User: The target is a death domain-containing protein from Amphimedon queenslandica.

Target sequence: MATSTSPSSSSAHFINVCNKELNINDFYDIYEKIEQLSASWKQIAISLRLRINTVNKIEADCRGNTVTCLQKVLEYWLRKDYDYKRYGIPCWRRVCVAVKEGGGDPALADEIVREHPLPAMPPAGSTSSKDKSVTPETDEVAMSPASTDRATGN

Starting minibinder: NNLSIAEKKKLFQRKYKEKDKMEDKYDEAVDKFKKTGLEEYKKLAAYYEIKAEELRKQILKIFPKQ

This is the structural model for those sequences.
């Protein structure tokens, strides 16, 4: 149900997207995929969980240049200048959510899904315990996970 | 529905600040739960999480064309 984000719409839709941490070295790969959404930079920022003070600083610094604004959103996000312990580290899964929710472009989000799938799990063949299923192993449940073990077969 | 752009900017700022405040209260409740183990703080954290998410969705609707 409530993984790292409230999957109110289709956040659960992206559980099969790579959740490996991204950092500033990944900036250009991400920006090249989403630059067409520059006009929606504020919506992308809130989907990426940036705080209002950061949004206001970006707007003041960029003065209406939406391309630069989106670039700054990604920079702050990749530096973890948001509550990443609650909302999750930077990763392509989060980019997909922001593209769909903030950018309003589900087709682009689906393209990113195809390009950045969740890596295959080595023990997939031995999960006798039932589990063809969700592997919500890193949904950023940083606090004591009530049942975030690997055995979701119960 | 007939809000001007200036009114939408003010509403955006107000709701976003309120959302950030609810997130801060969530963090405080989680910390109290970790320190006390009391279930009431876990329920309080859940309440603030829901309020913050409601506000976030409202903020997303303020600027309809992007």
């Amino acid at each position: 149900m409530a993984t790292s984000t409230s999957p109110s719409s289709s956040s659960a839709h992206f559980i099969n997207v790579c959740n490996k941490e991204l950092n500033i070295n990944d900036f250009y790969d991400i920006y090249e995929k989403i630059e067409q959404l520059s006009a929606s930079w504020k919506q992308i920022a809130i989907s990426l969980r940036l705080r209002i003070n950061t949004v206001n600083k970006i707007e003041a610094d960029c003065r209406g240049n939406t391309v630069t604004c989106l670039q700054k959103v990604l920079e702050y996000w990749l530096r973890k200048d948001y509550d990443y312990k609650r909302y999750g580290i930077p990763c392509w899964r989060r980019v997909c959510v922001a593209v769909k929710e903030g950018g309003g472009d589900p087709a682009l989000a689906d393209e990113i899904v195809r390009e950045h799938p969740l890596p295959a799990m080595p023990p997939a063949g031995s999960t006798s315990s039932k589990d063809k299923s969700v592997t919500p192993e890193t949904d950023e449940v940083a606090m004591s996970p009530a049942s975030t073990d690997r055995a979701t077969g119960n | 529905n007939n809000l001007s752009i200036a009114e939408k900017k003010k509403l955006f700022q107000r709701k976003y600040k309120e959302k950030d405040k609810m997130e801060d209260k969530y963090d405080e409740a989680v910390d109290k739960f970790k320190k006390t183990g009391l279930e009431e703080y876990k329920k309080l954290a859940a309440y603030y999480e829901i309020k913050a998410e409601e506000l976030r969705k409202q903020i997303l609707k303020i600027f309809p064309k992007q």

Expert: All structures and binding effects discussed here come from computation, not measurement.

User: Binder Leu60, in the second helix, rests against the target's Gln43, Ile46 and Glu101. Would L60F be expected to raise or lower binding?

Expert: Lower it sharply, most likely. No reliable binding pose emerges. Phenylalanine is also hydrophobic, but its rigid ring may not fit where leucine does.

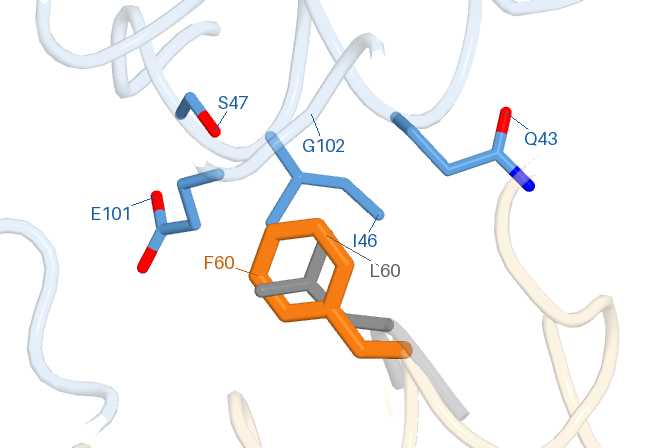
L60F near target Gln43, Ile46 and Glu101, with the old side chain gray, the new one orange and target residues blue. Dashes in these pictures mark polar contacts in a single prediction; the description keeps to bonds found in a majority of the models.

User: R56Q/L60M also changes binder Arg56, which lies against target Ile46 and the like-charged Arg49 and forms a salt bridge with Glu101. Is this candidate a weaker or stronger partner?

Expert: Much weaker, the prediction suggests, with no dependable pose. Glutamine cannot form a salt bridge, and methionine has a different shape from leucine; either could matter.

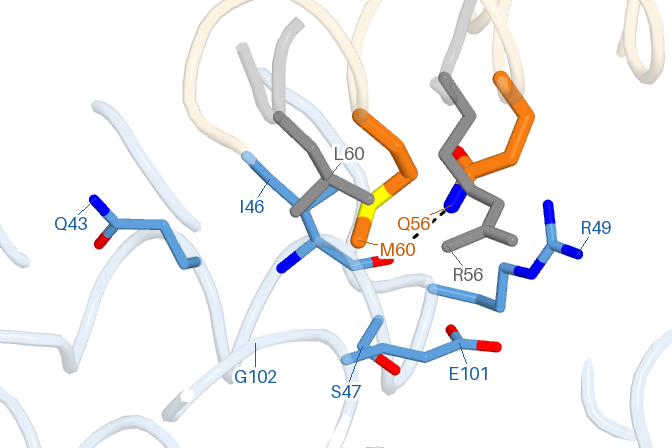
R56Q/L60M near target Gln43, Ile46, Arg49 and Glu101.

User: Binder Asp27, in the first helix, sits close to target Asp83. Is the predicted effect of D27N on affinity positive, negative or null?

Expert: Positive. Asn27 hydrogen-bonds to that aspartate, so a similarly sized amide probably turns repulsion into attraction. This candidate becomes the parent for further substitutions.

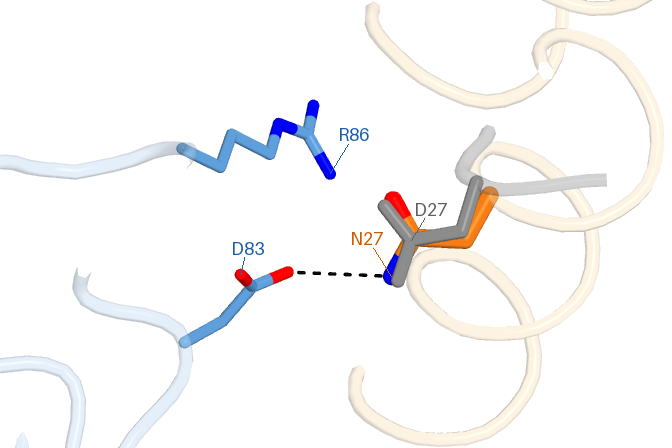
D27N beside target Asp83 and Arg86.

User: In this parent, binder Val30 and Lys57 have no steady target contacts. Would V30A/K57Q be expected to raise or lower binding?

Expert: Raise it, most likely, and both substitutions are kept. Ala30 makes no steady contact, Gln57 only grazes target Glu101, and binder Glu53 loses its salt bridge to target Arg49. The contacts don't explain the gain.

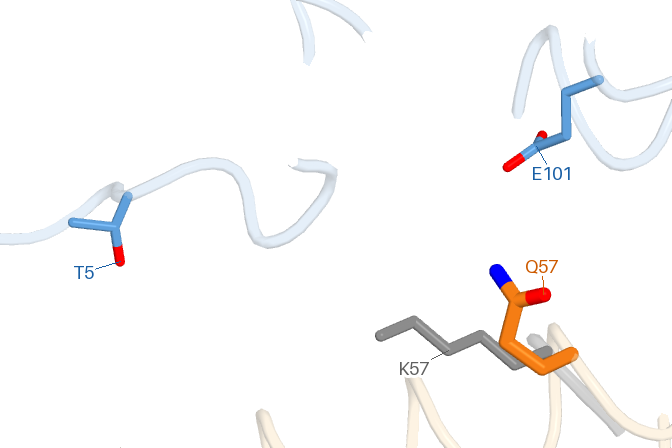
K57Q with target Thr5 and Glu101.

User: R56E/Q66I changes the binder's bridging Arg56 and its terminal Gln66, which brushes target Ser40 and Gly103. Is it a weaker or stronger partner?

Expert: Far weaker in the prediction, which finds no convincing pose. Glutamate would face target Glu101 with a like charge, a plausible cause, though Q66I may contribute.

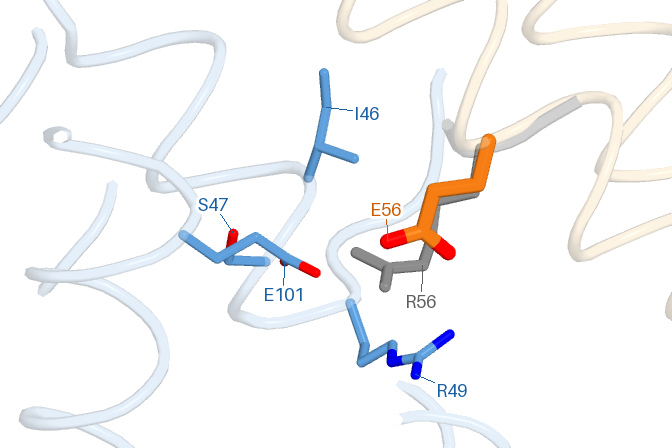
R56E, laid onto the parent's pose, near target Ile46, Arg49 and Glu101.

User: Binder Glu53 now only skims target Arg49. Phe63, in the binder's tail, leans on target Lys42 and hydrogen-bonds to Gln43 through its backbone. What is the predicted effect of E53A/F63W?

Expert: Strongly negative. The binder shifts, Ala53 has no steady contact, and Trp63 hardly reaches those two target residues. Binder Lys19 gains contact with target Ile46, but binder Asp20 loses its backbone hydrogen bond to target Arg51. Tryptophan may fit poorly, though its effect isn't isolated.

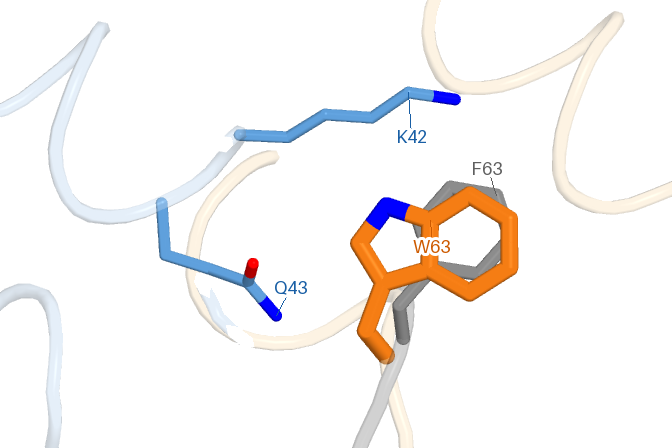
F63W beside target Lys42 and Gln43.

User: Binder Glu23 forms a salt bridge with target Arg51, and binder Ile59 sits against target Ile46. Would E23L/I59Y be expected to raise or lower binding?

Expert: Lower it greatly, most likely. No trustworthy pose is found. The lost charge pair, the bulkier tyrosine or both could be responsible.

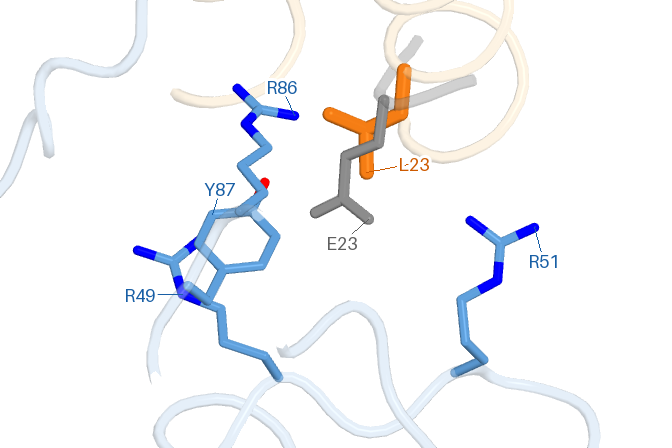
E23L, laid onto the parent's pose, near target Arg51, Arg86 and Tyr87.

User: A30Q/L60R replaces the binder's non-contacting Ala30 and its Leu60, nestled against target Gln43, Ile46 and Glu101. Is it a weaker or stronger partner?

Expert: Much weaker, as modelled. Gln30 grazes target Met1, while Arg60 still touches target Gln43 and Ile46 and hydrogen-bonds to Ser47. However, the binder loses Arg56's salt bridge to target Glu101 and Asp20's backbone bond to target Arg51. A second long cation may disturb the arrangement around binder Arg56.

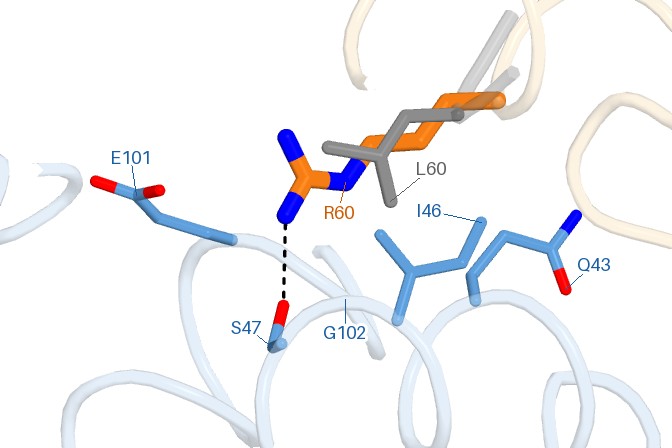
L60R near target Gln43, Ile46, Ser47 and Glu101.

User: Binder Phe12, in the first helix, contacts target Lys42 and Val55, and binder Asn27 hydrogen-bonds to target Asp83. What is the predicted effect of F12H/N27D?

Expert: Strongly negative. His12 only brushes target Lys42 and Ile46, and Asp27 again faces the like-charged target Asp83. Weaker packing and renewed repulsion probably outweigh the gains: salt bridges from binder Asp27 and Glu53 to target Arg86 and Arg49, respectively, and a backbone bond from binder Leu60 to target Gln43.

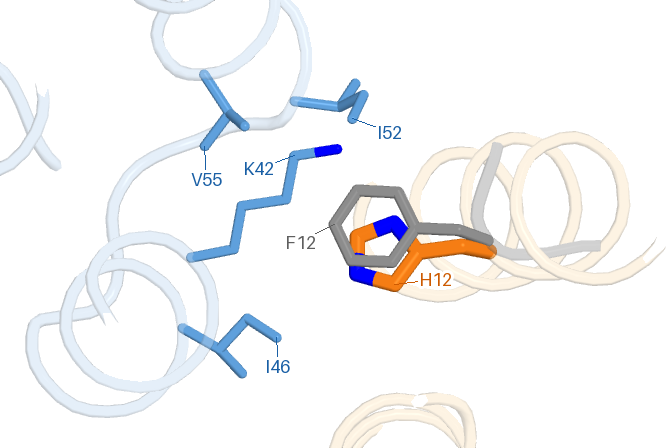
F12H near target Lys42, Ile46 and Val55.

User: Would F12Y, adding a hydroxyl to that same ring, be expected to raise or lower binding?

Expert: Lower it, most likely. Tyr12 touches target Lys42 and hydrogen-bonds to its backbone, and binder Lys19 reaches target Ile46, but the contact with target Val55 disappears. As with histidine, a more polar ring seems less suited to this patch.

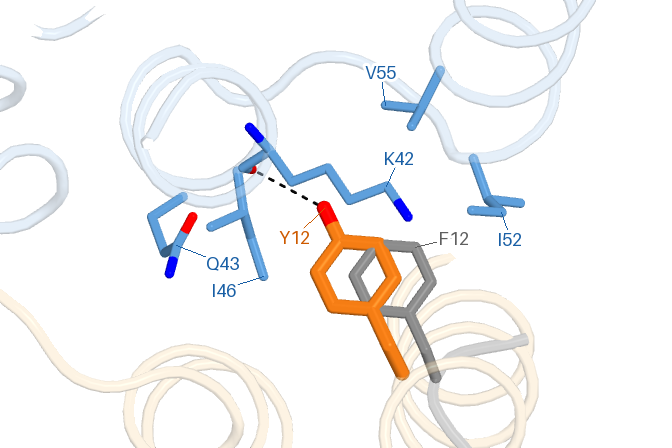
F12Y near target Lys42, Ile46 and Val55.

User: Binder Gln13 lies against target Ile52 and hydrogen-bonds to target Asn56, while binder Glu23 pairs with target Arg51. Is Q13V/E23N a weaker or stronger partner?

Expert: Far weaker, the model indicates, without a credible pose. Valine cannot make that hydrogen bond and asparagine lacks the charge, so either loss may count.

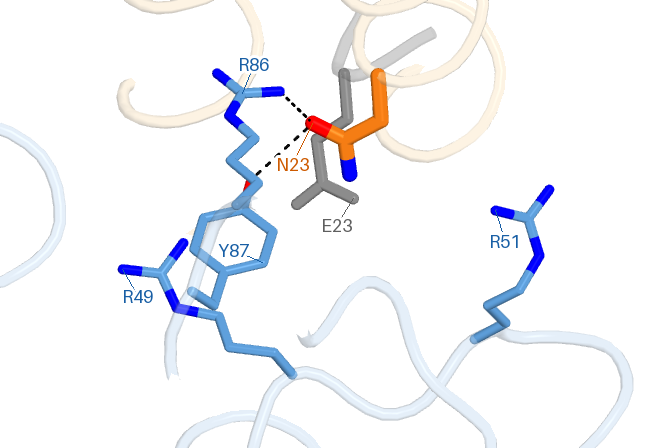
E23N near target Arg51, Arg86 and Tyr87.

User: Q13L/F63E changes that same binder glutamine, plus the ring resting on target Lys42. Is its predicted effect positive, negative or null?

Expert: Strongly negative. Leu13 keeps target Ile52 but loses the bond to target Asn56, and Glu63 scarcely meets target Gln43. The pose moves, breaking the salt bridges from binder Asp20 and Glu23 to target Arg51, along with Asp20's backbone bond. Either substitution might unseat the binder.

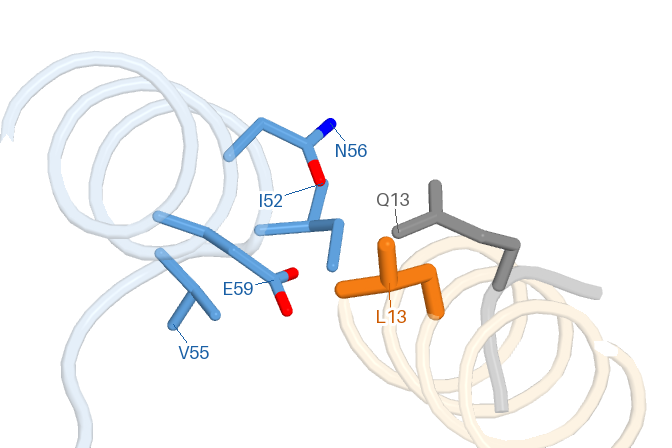
Q13L near target Ile52, Val55 and Asn56.

User: Q13W/E53W puts tryptophans at binder Gln13, beside target Ile52 and Asn56, and binder Glu53, just touching target Arg49. Would it be expected to raise or lower binding?

Expert: Lower it markedly, most likely. The pose is too uncertain to read. Added bulk or the loss of glutamine's hydrogen bond could be involved.

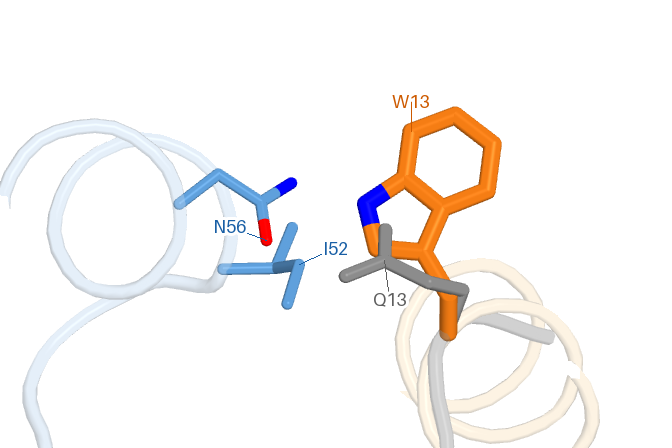
Q13W, laid onto the parent's pose, beside target Ile52 and Asn56.

User: F63L alone swaps the binder ring on target Lys42 for a smaller hydrophobic group. Is it a weaker or stronger partner?

Expert: Much weaker, by prediction. Leu63 contacts target Lys42 and Gln43, binder Pro64 gains a backbone bond to target Gln43, and binder Glu53 pairs with target Arg49. Yet the same three links to target Arg51 break. Phenylalanine's particular shape may help seat the whole binder.

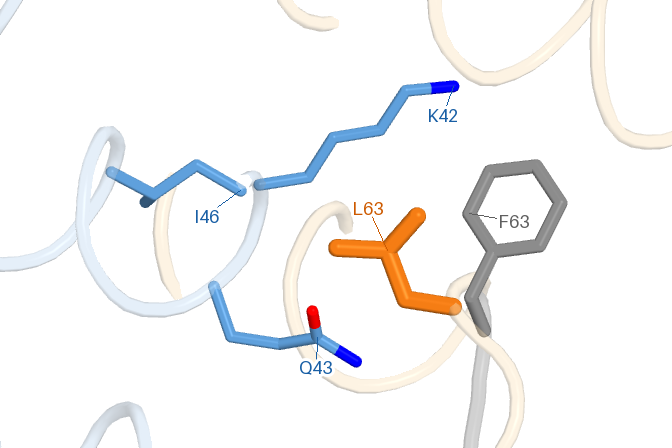
F63L near target Lys42, Gln43 and Ile46, with the parent laid onto the new pose.

User: Binder Lys21 has no steady target contact, and binder Ile59 rests on target Ile46. What is the predicted effect of K21Y/I59L?

Expert: Positive, making this the new parent. Tyr21 has no steady contact either, and Leu59 only skims target Ile46. In the binder's tail, though, Pro64 gains a backbone bond to target Gln43, and Lys65 settles against target Gln43 and Gly102. Better tail placement may explain the gain, but neither substitution can be credited alone.

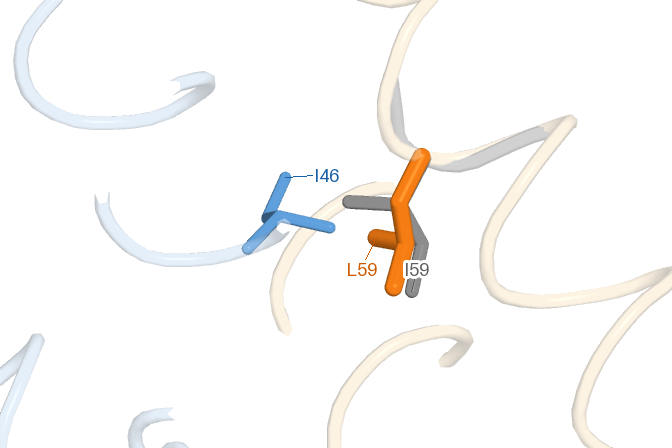
I59L beside target Ile46, with the previous parent laid onto the new pose.

User: Binder Glu23 pairs with target Arg51 and now also touches and hydrogen-bonds to Tyr87. Binder Glu49 grazes target Arg86. Would E23R/E49K be expected to raise or lower binding?

Expert: Lower it steeply, most likely. No well-defined pose results. Both substitutions put positive charges near target arginines, which probably repel them.

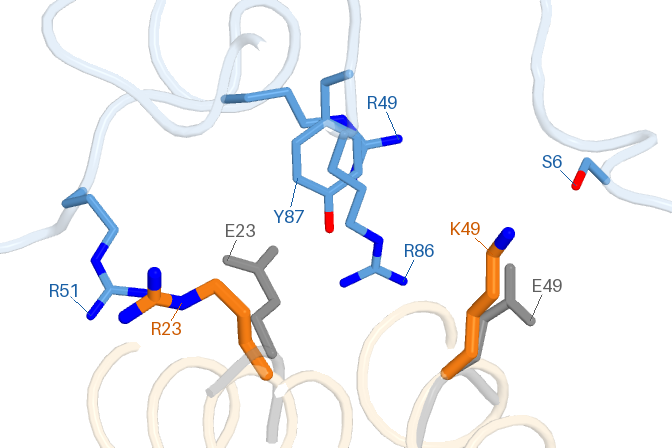
E23R/E49K, laid onto the parent's pose, near target Arg51, Arg86 and Tyr87.

User: Binder Leu59 brushes target Ile46. Binder Lys65 lies along target Gln43, Gly102 and Gly103 and hydrogen-bonds to Glu101's backbone. Is L59Q/K65I a weaker or stronger partner?

Expert: Far weaker, as computed. Gln59 packs against target Ile46, but Ile65 hardly touches target Gly102. Binder Pro64 and Gln66 lose their backbone bonds to target Gln43 and Ser40, respectively. Isoleucine lacks lysine's reach and amino group, which may loosen the tail, although L59Q could contribute.

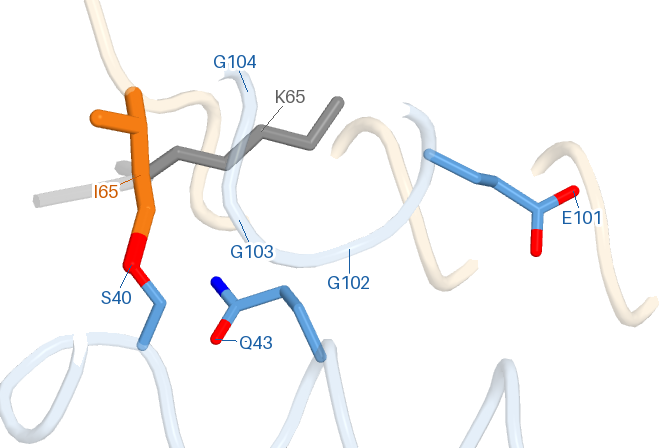
K65I near target Gln43, Glu101, Gly102 and Gly103.

User: Binder Arg56 still contacts target Ile46 and Arg49 and pairs with Glu101. What is the predicted effect of R56N alone?

Expert: Negative. Of those three, the asparagine touches only Arg49. Binder Glu53, Gln57 and Leu59 pick up contacts with target Arg49, Glu101 and Ile46, respectively, but apparently cannot make up for arginine's length and salt bridge.

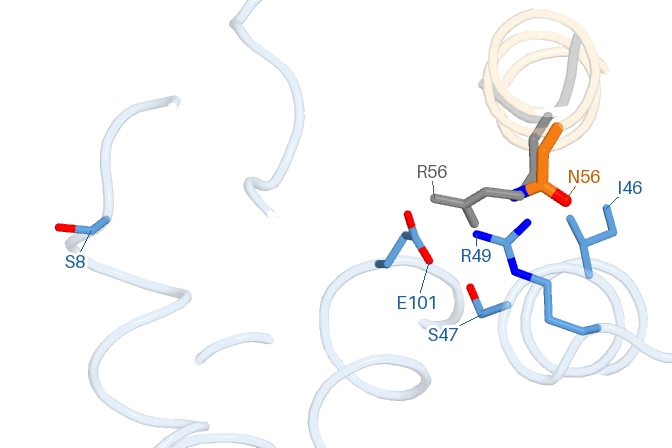
R56N near target Ile46, Arg49 and Glu101.

User: E49Y/R56L changes that same binder arginine and the glutamate grazing target Arg86. Would it be expected to raise or lower binding?

Expert: Lower it substantially, most likely. Tyr49 rests on target Arg86 and forms a backbone hydrogen bond with it. Leu56 keeps target Ile46 and Arg49 but cannot pair with Glu101. Binder Glu53 and Leu59 gain contacts, while Phe63 and Lys65 lose packing. The missing salt bridge and looser tail may both matter.

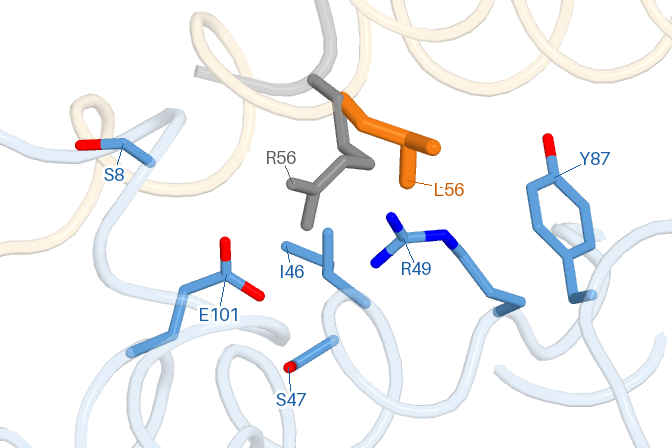
R56L near target Ile46, Arg49 and Glu101.

User: Which design is best overall?

Expert: The parent carrying K21Y/D27N/V30A/K57Q/I59L. It has a confidently modelled interface and is predicted to bind far better than the start.

Final sequence: NNLSIAEKKKLFQRKYKEKDYMEDKYNEAADKFKKTGLEEYKKLAAYYEIKAEELRQQLLKIFPKQ

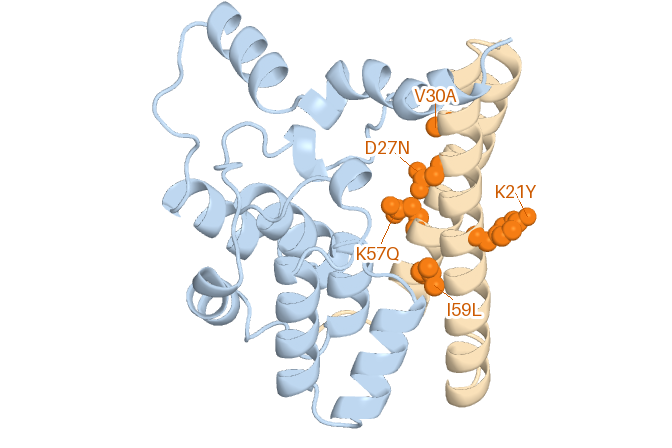
The final complex, with the target pale blue, the binder pale orange and side chains that differ from the start as orange spheres.

User: What does this target want from a binder?

Expert: On the binder's first helix, the predictions favor acids at 20, 23 and 24 around target Arg51, and neutral Asn27 opposite target Asp83. Phe12 supplies nonpolar packing, while Gln13 hydrogen-bonds to target Asn56, though it was never changed alone. Binder Tyr16 covers target Ile46, Leu50, Ile52 and Val55, but like Asp20 and Asp24 it was never varied.

On the second helix and tail, they favor Arg56 reaching target Glu101, Leu60 against target Ile46, Phe63 on target Lys42 and probably Lys65 beside target Gly102.

They disfavor an acid facing target Asp83, polar rings at binder position 12, and replacing binder Leu60 or Phe63 even with other hydrophobic residues. Removing the charge at binder position 56, and probably at 23, is also costly, and new contacts seldom appear to compensate for disturbing these anchors.